# A nanobody against a Bacteroides DUF3244 protein

A lone tryptophan, flanked by a glutamate and an aspartate, marks one strand of the target, a DUF3244 domain-containing protein from an unclassified Bacteroides. The binder was a nanobody (VHH), numbered here sequentially along its chain. None of these binders was made or assayed, and every structure and binding outcome is a computed prediction.

Target sequence: MMKQILLMIGALFIYSLSFSMTQAPGKKIILKGGNTLIPSSSVQVTLDKDKTLTTTFNKDMDNVTITIKKQSGEVISIENMDAKEWDICPTNIPDYKEGEYIIEISTPDGELEGQF

Starting nanobody: QVQLQESGGGLVQAGGSLRLSCAASGGTTKLYQMGWFRQAPGKEREFVAASNESKNFTYYADSVRGRFTISRDNAKNTVYLEMNSLKPEDTAVYYCAADPSPYILRVSPRRYDFWGQGTQVTVSS

Predicted structure:
Amino acid sequence: MMKQILLMIGALFIYSLSFSMTQAPGKKIILKGGNTLIPSSSVQVTLDKDKTLTTTFNKDMDNVTITIKKQSGEVISIENMDAKEWDICPTNIPDYKEGEYIIEISTPDGELEGQF
Amino acid sequence: QVQLQESGGGLVQAGGSLRLSCAASGGTTKLYQMGWFRQAPGKEREFVAASNESKNFTYYADSVRGRFTISRDNAKNTVYLEMNSLKPEDTAVYYCAADPSPYILRVSPRRYDFWGQGTQVTVSS
């Protein structure tokens, strides 16, 4: 029983290390807000094990501002862009602490927000 | 004017390896985004892998993740694709592409400003 548990833990660790060397599957961040023009399905936001937050666009979106800040209000990153369907915007989160951050995705037509 | 030139294509048996190179020359535009696409006969051009230097980020299509490795020599404006464990379904013309945008990693071919002429990779069974 002990040996099987150690082997399973070891296999999971090796799999995780291999996966993180290129890109890892991310934890989905739940987005709130939006409207019929900018539904929450317009983007997908994931956080990987390397603490890279990845925003993937599911439709064309012009004049998008992605703001990442701490819940304290400290701004980590602000980026403005015109995005096309399937574009990817990665942002590294230095010194990540779970639950301390807000992502805001803002356009002239509305806003989406998530916590991570 | 930026020119992209691929090299390193060829014929290889299944399970084999190839290394593609793409050198950018001409122009003074910084090419933050460089990547690879491929097109098999009768299919649309599809994304393979890309690197964005400004974001220090690489991204791979699911079909090649774990087998292909993209790398870049920024001093030479050259991007490489190391292809291992090649399969017959990897047979295609491989195109190098580049874009000056520092903000976004592009997976859509319509978002790349510069293209090479392509190099044939053929994987025999």

## The CDR2 and CDR3 loops

Trial 1 combined F57M in the binder's CDR2 with I104L in CDR3, and ranked worse than the starting design. The first replacement exchanged an aromatic ring for a flexible chain, and the second moved a branch point. Neither design had a reliable pose on the target, so contacts could not explain the loss.

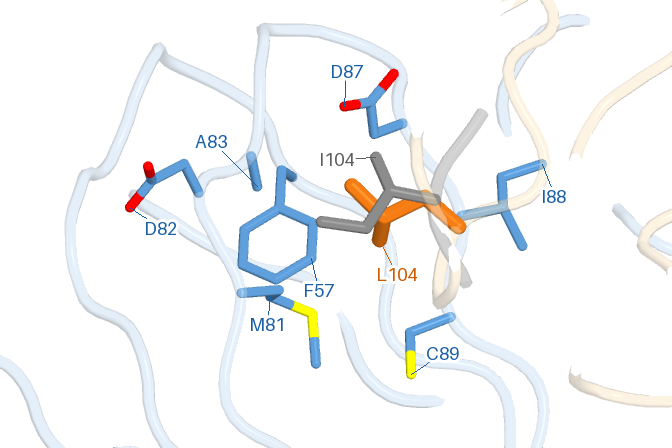
I104L near target F57, M81, D87 and C89, with the old side chain gray, the new one orange and target residues blue. Dashes in these pictures mark polar contacts in a single prediction; the text goes by what most predictions agree on, which may be fewer bonds.

In trial 2, L105P in CDR3 also ranked worse. Proline restricts the backbone and lacks an amide hydrogen, but with the pose still uncertain, neither property could be tied to the result.

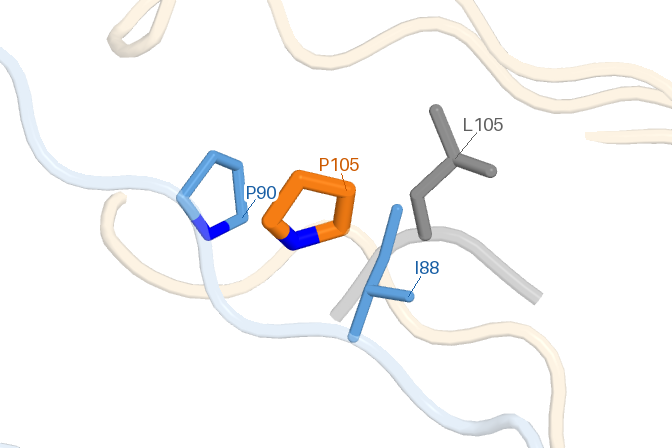
L105P beside target I88 and P90.

Trial 3 put L105Q at the same position, and it too ranked worse. No dependable contacts emerged. Since both a rigid and a polar substitute fell short, leucine's hydrophobic shape may have been useful.

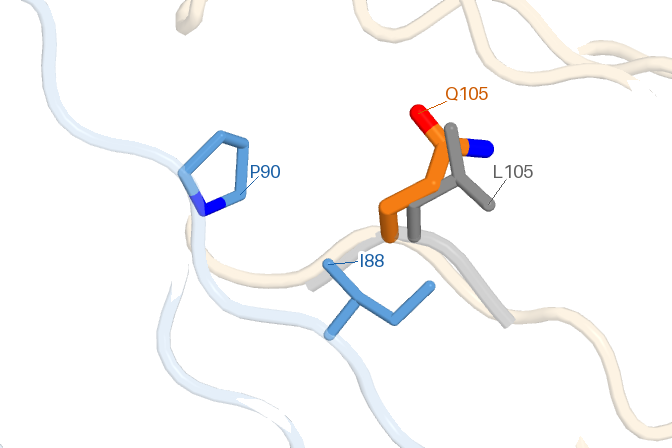
L105Q beside target I88 and P90.

V107S, in trial 4, ranked worse than the start. A small hydroxyl-bearing side chain replaced a branched hydrophobic one in CDR3, though there was no trustworthy pose to show what had been lost.

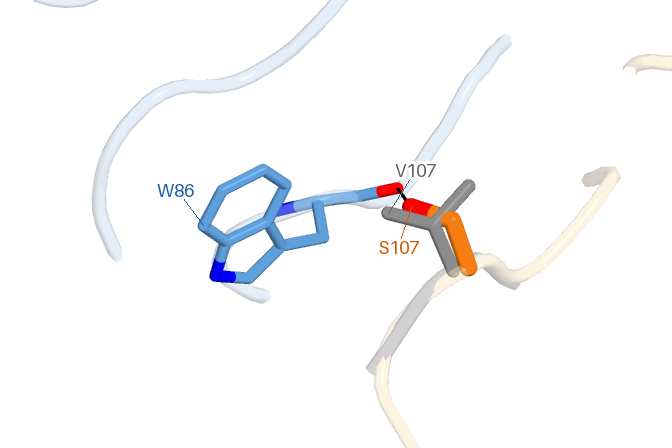
V107S near target W86, with the old binder laid onto the new pose.

Trial 5 paired K55R in CDR2 with Y103V in CDR3, and ranked about the same. This time a pose could be read. The binder's R55 formed a salt bridge with target E79 and a hydrogen bond to the backbone of target P90, lying against both residues. Its V103 only grazed target E79, M81 and I88 through P90. These plausible contacts brought no advantage, and the pair was not kept.

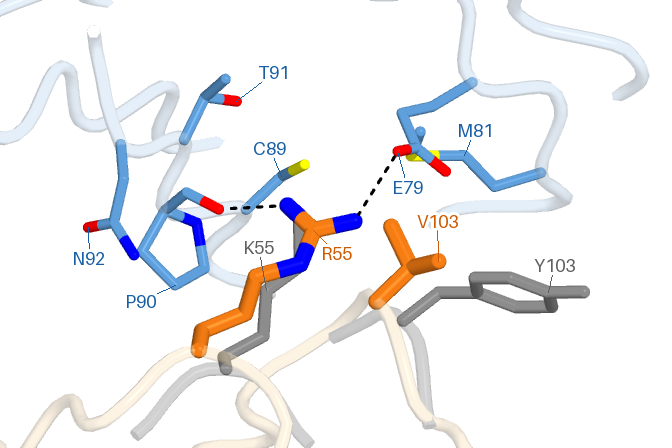
K55R and Y103V among target E79, M81, C89 and P90.

Y59F in CDR2 and R110M in CDR3 left the ranking essentially unchanged in trial 6. The binder's F59, a ring without tyrosine's hydroxyl, rested against target T22, Q23, A24 and I88, while its M110 found no lasting partner. The start offered no firm contacts for comparison and remained the running best.

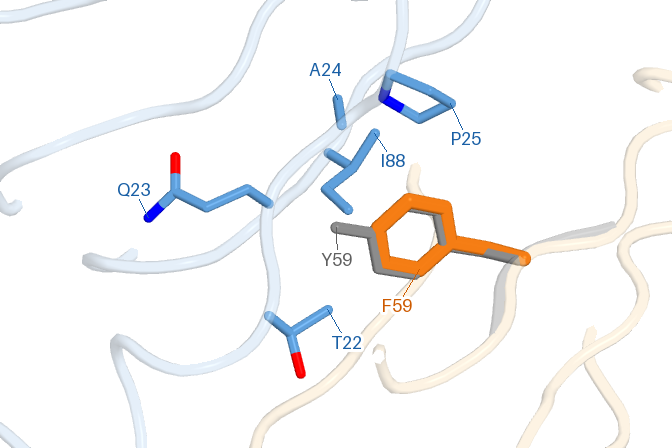
Y59F near target T22, Q23, A24 and I88, with the old binder laid onto the new pose.

Trial 7 made two CDR2 replacements, K55F and Y59I, and ranked worse. One removed a positive charge and the other an aromatic ring. The pose was unresolved, and their effects could not be separated.

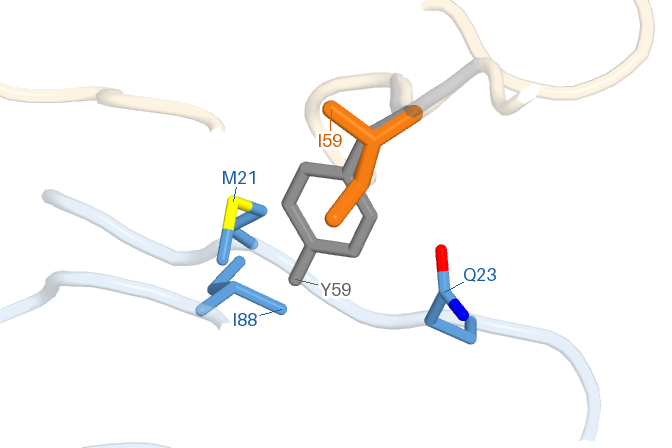
Y59I near target M21, Q23 and I88, with the old binder laid onto the new pose.

With Y103F and L105W in CDR3, trial 8 likewise ranked worse, again without a reliable pose. Every variant that displaced the binder's L105 had lost ground, although here the hydroxyl removed from position 103 might also have mattered.

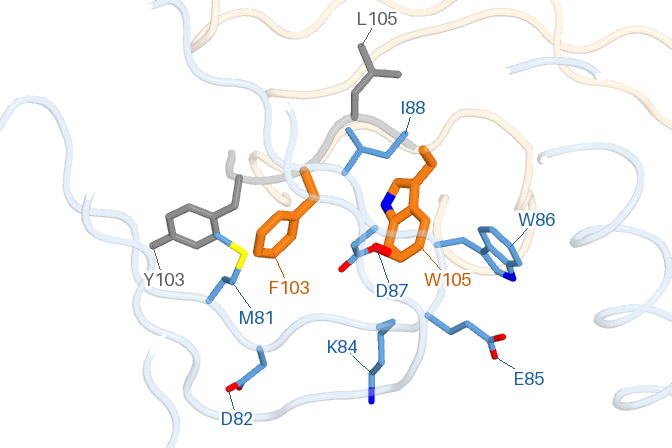
L105W and Y103F near target M81, W86, D87 and I88, with the old binder laid onto the new pose.

## The arginine pair in CDR3

Trial 9 reversed a charge with R110E and ranked about level with the start. The pose stayed uncertain, so no partner could be assigned to either side chain, and the replacement was dropped.

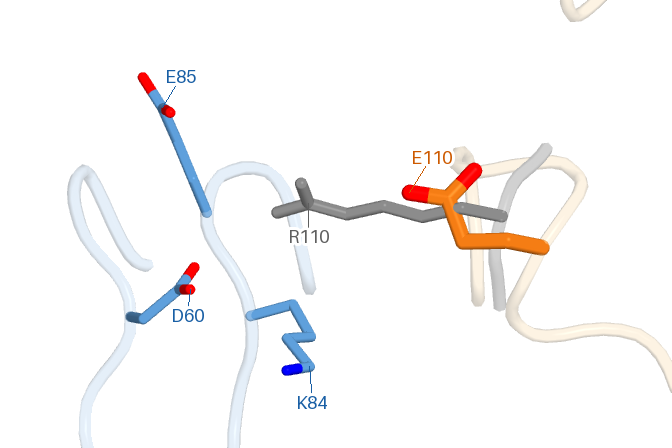
R110E near target D60, K84 and E85.

Trial 10 reversed the neighboring charge with R111D and ranked far better. Where the arginine had no definable contacts, the binder's D111 lay against K84 in a target loop. A short acidic side chain probably suited that lysine better than another positive charge did. The match was imperfect, since target D87 placed a like charge nearby. Because R110E had made little difference, the gain seemed to depend on the placement of the side chain more than on net charge. This design became the running best.

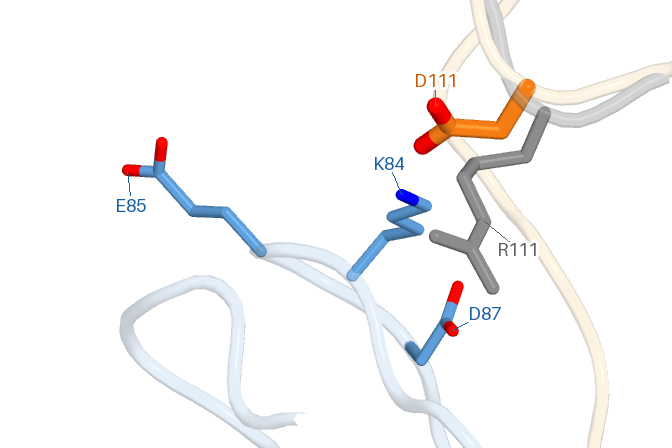
R111D among target K84, E85 and D87, with the old binder laid onto the new pose.

## The target surface from E79 to P90

Trial 11 added N52L in CDR2 and I104L in CDR3, and ranked better than the running best. The binder's N52 had made no persistent contact, whereas L52 settled against the nonpolar ring of target P90. At position 104, isoleucine had touched target M81, D87 and C89. Leucine kept those contacts and also reached target F57 and A83.

Both replacements plausibly extended hydrophobic packing, and both were carried forward. Neither could be credited alone, particularly as I104L had been part of the unsuccessful pair in trial 1.

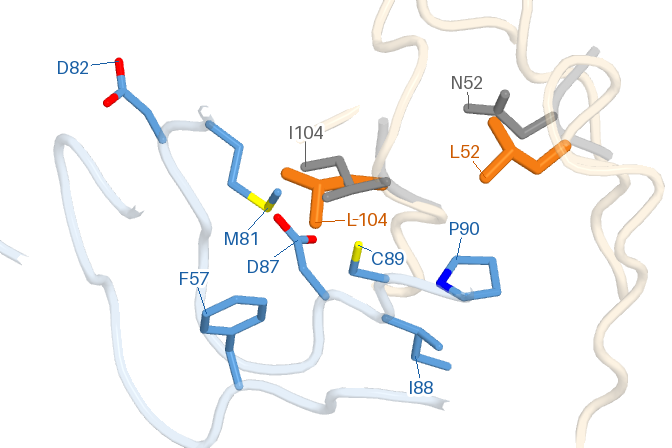
I104L and N52L against target F57, M81, C89 and P90.

Q33N in CDR1 and S108R in CDR3 together ranked better again in trial 12. Binder position 33 had no stable contact before or after. At 108, serine had also lacked a partner, but arginine formed salt bridges with target loop residues D60 and E85 and lay against target W86. Its long, positively charged side chain suited an aromatic ring bordered by acids. That made S108R the likelier source of the gain, though it was never tried alone. Both replacements joined the running best.

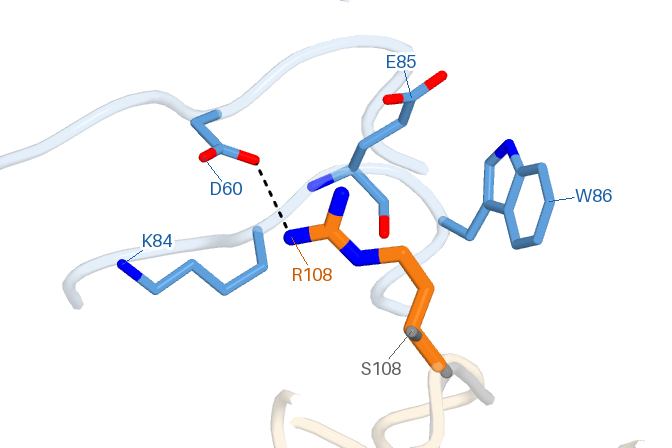
S108R among target D60, K84, E85 and W86.

L104F, the sole replacement in trial 13, ranked far worse. Phenylalanine touched the same target residues as leucine: F57, M81, A83, D87 and C89. The binder even gained packing elsewhere, with its Y103 on target M81 and its R106 on target D87. The contacts therefore did not explain the drop. One possibility was that the larger, rigid ring fitted poorly in a space that accommodated leucine, which was retained.

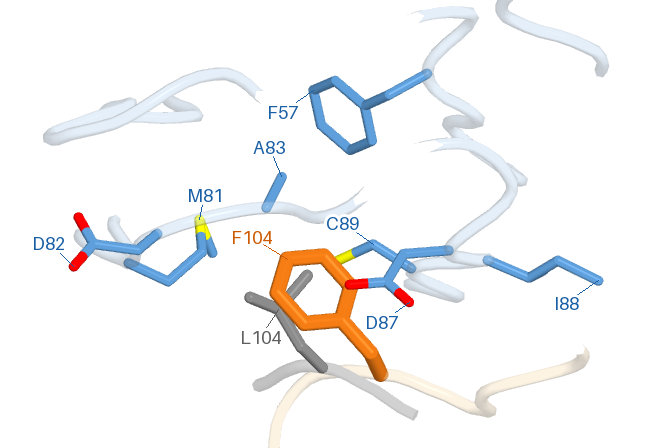
L104F among target F57, M81, A83, D87 and C89.

In trial 14, Y103R ranked no better or worse to any clear degree. Like the tyrosine, the binder's arginine lay against target E79, but it formed no salt bridge. Added packing between binder F57 and target T54, and between binder R108 and target E85, brought no evident benefit. Tyrosine stayed.

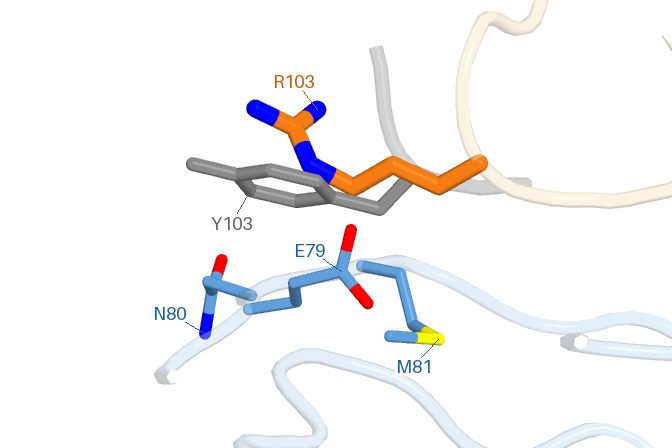
Y103R beside target E79, N80 and M81.

Trial 15 shrank two CDR2 side chains with F57L and Y59T, and ranked worse. The binder's F57 had covered target I88 and P90, but leucine reached only P90. Its Y59 had rested on target I88, which threonine merely brushed.

The pose shifted as well, and the binder's L104 and L105 lost their packing on target F57 and I88, respectively. Binder R106 gained a hydrogen bond to the backbone of target D82 and packing on D87, apparently too little to compensate. One or both rings probably helped seat the nanobody, and the pair of replacements was rejected.

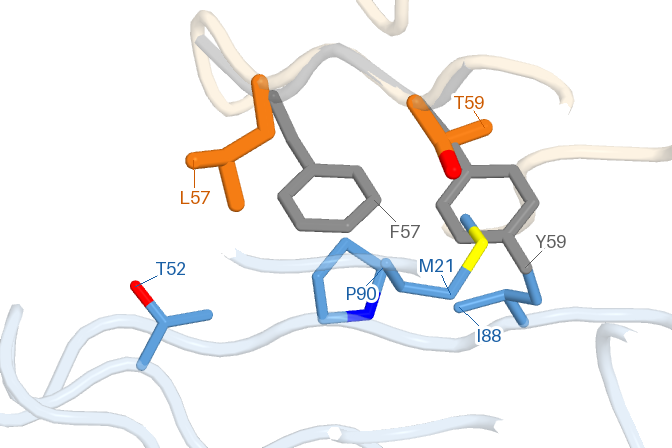
F57L and Y59T near target I88 and P90, with the old binder laid onto the new pose.

## The whole interface

The best design overall came from trial 12 and carried Q33N, N52L, I104L, S108R and R111D. It ranked far better than the start, and its interface was predicted with confidence.

Final nanobody: QVQLQESGGGLVQAGGSLRLSCAASGGTTKLYNMGWFRQAPGKEREFVAASLESKNFTYYADSVRGRFTISRDNAKNTVYLEMNSLKPEDTAVYYCAADPSPYLLRVRPRDYDFWGQGTQVTVSS

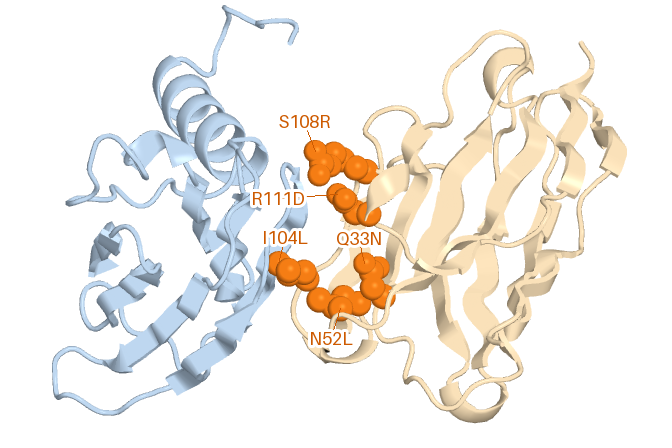
The final complex, with the target pale blue, the binder pale orange and the side chains that differ from the start as orange spheres.

The predictions favor a hydrophobic center built on the target strand from W86 to P90. Binder L104 fits against target F57, M81, A83 and C89, while L105 packs on target I88 and shares a backbone hydrogen bond with it. Binder V107 covers target W86. From CDR2, the leucine at 52 and the aromatic rings at 57 and 59 together cover target I88 and P90.

Around that center, the predictions favor matched charges: binder K55 with target E79, R106 with D87, R108 with D60 and E85, and D111 beside K84. Binder position 103 accepts either tyrosine or arginine. The predictions argue against phenylalanine at 104, proline or glutamine at 105, serine at 107, arginine at 111, and shrinking both CDR2 rings at once.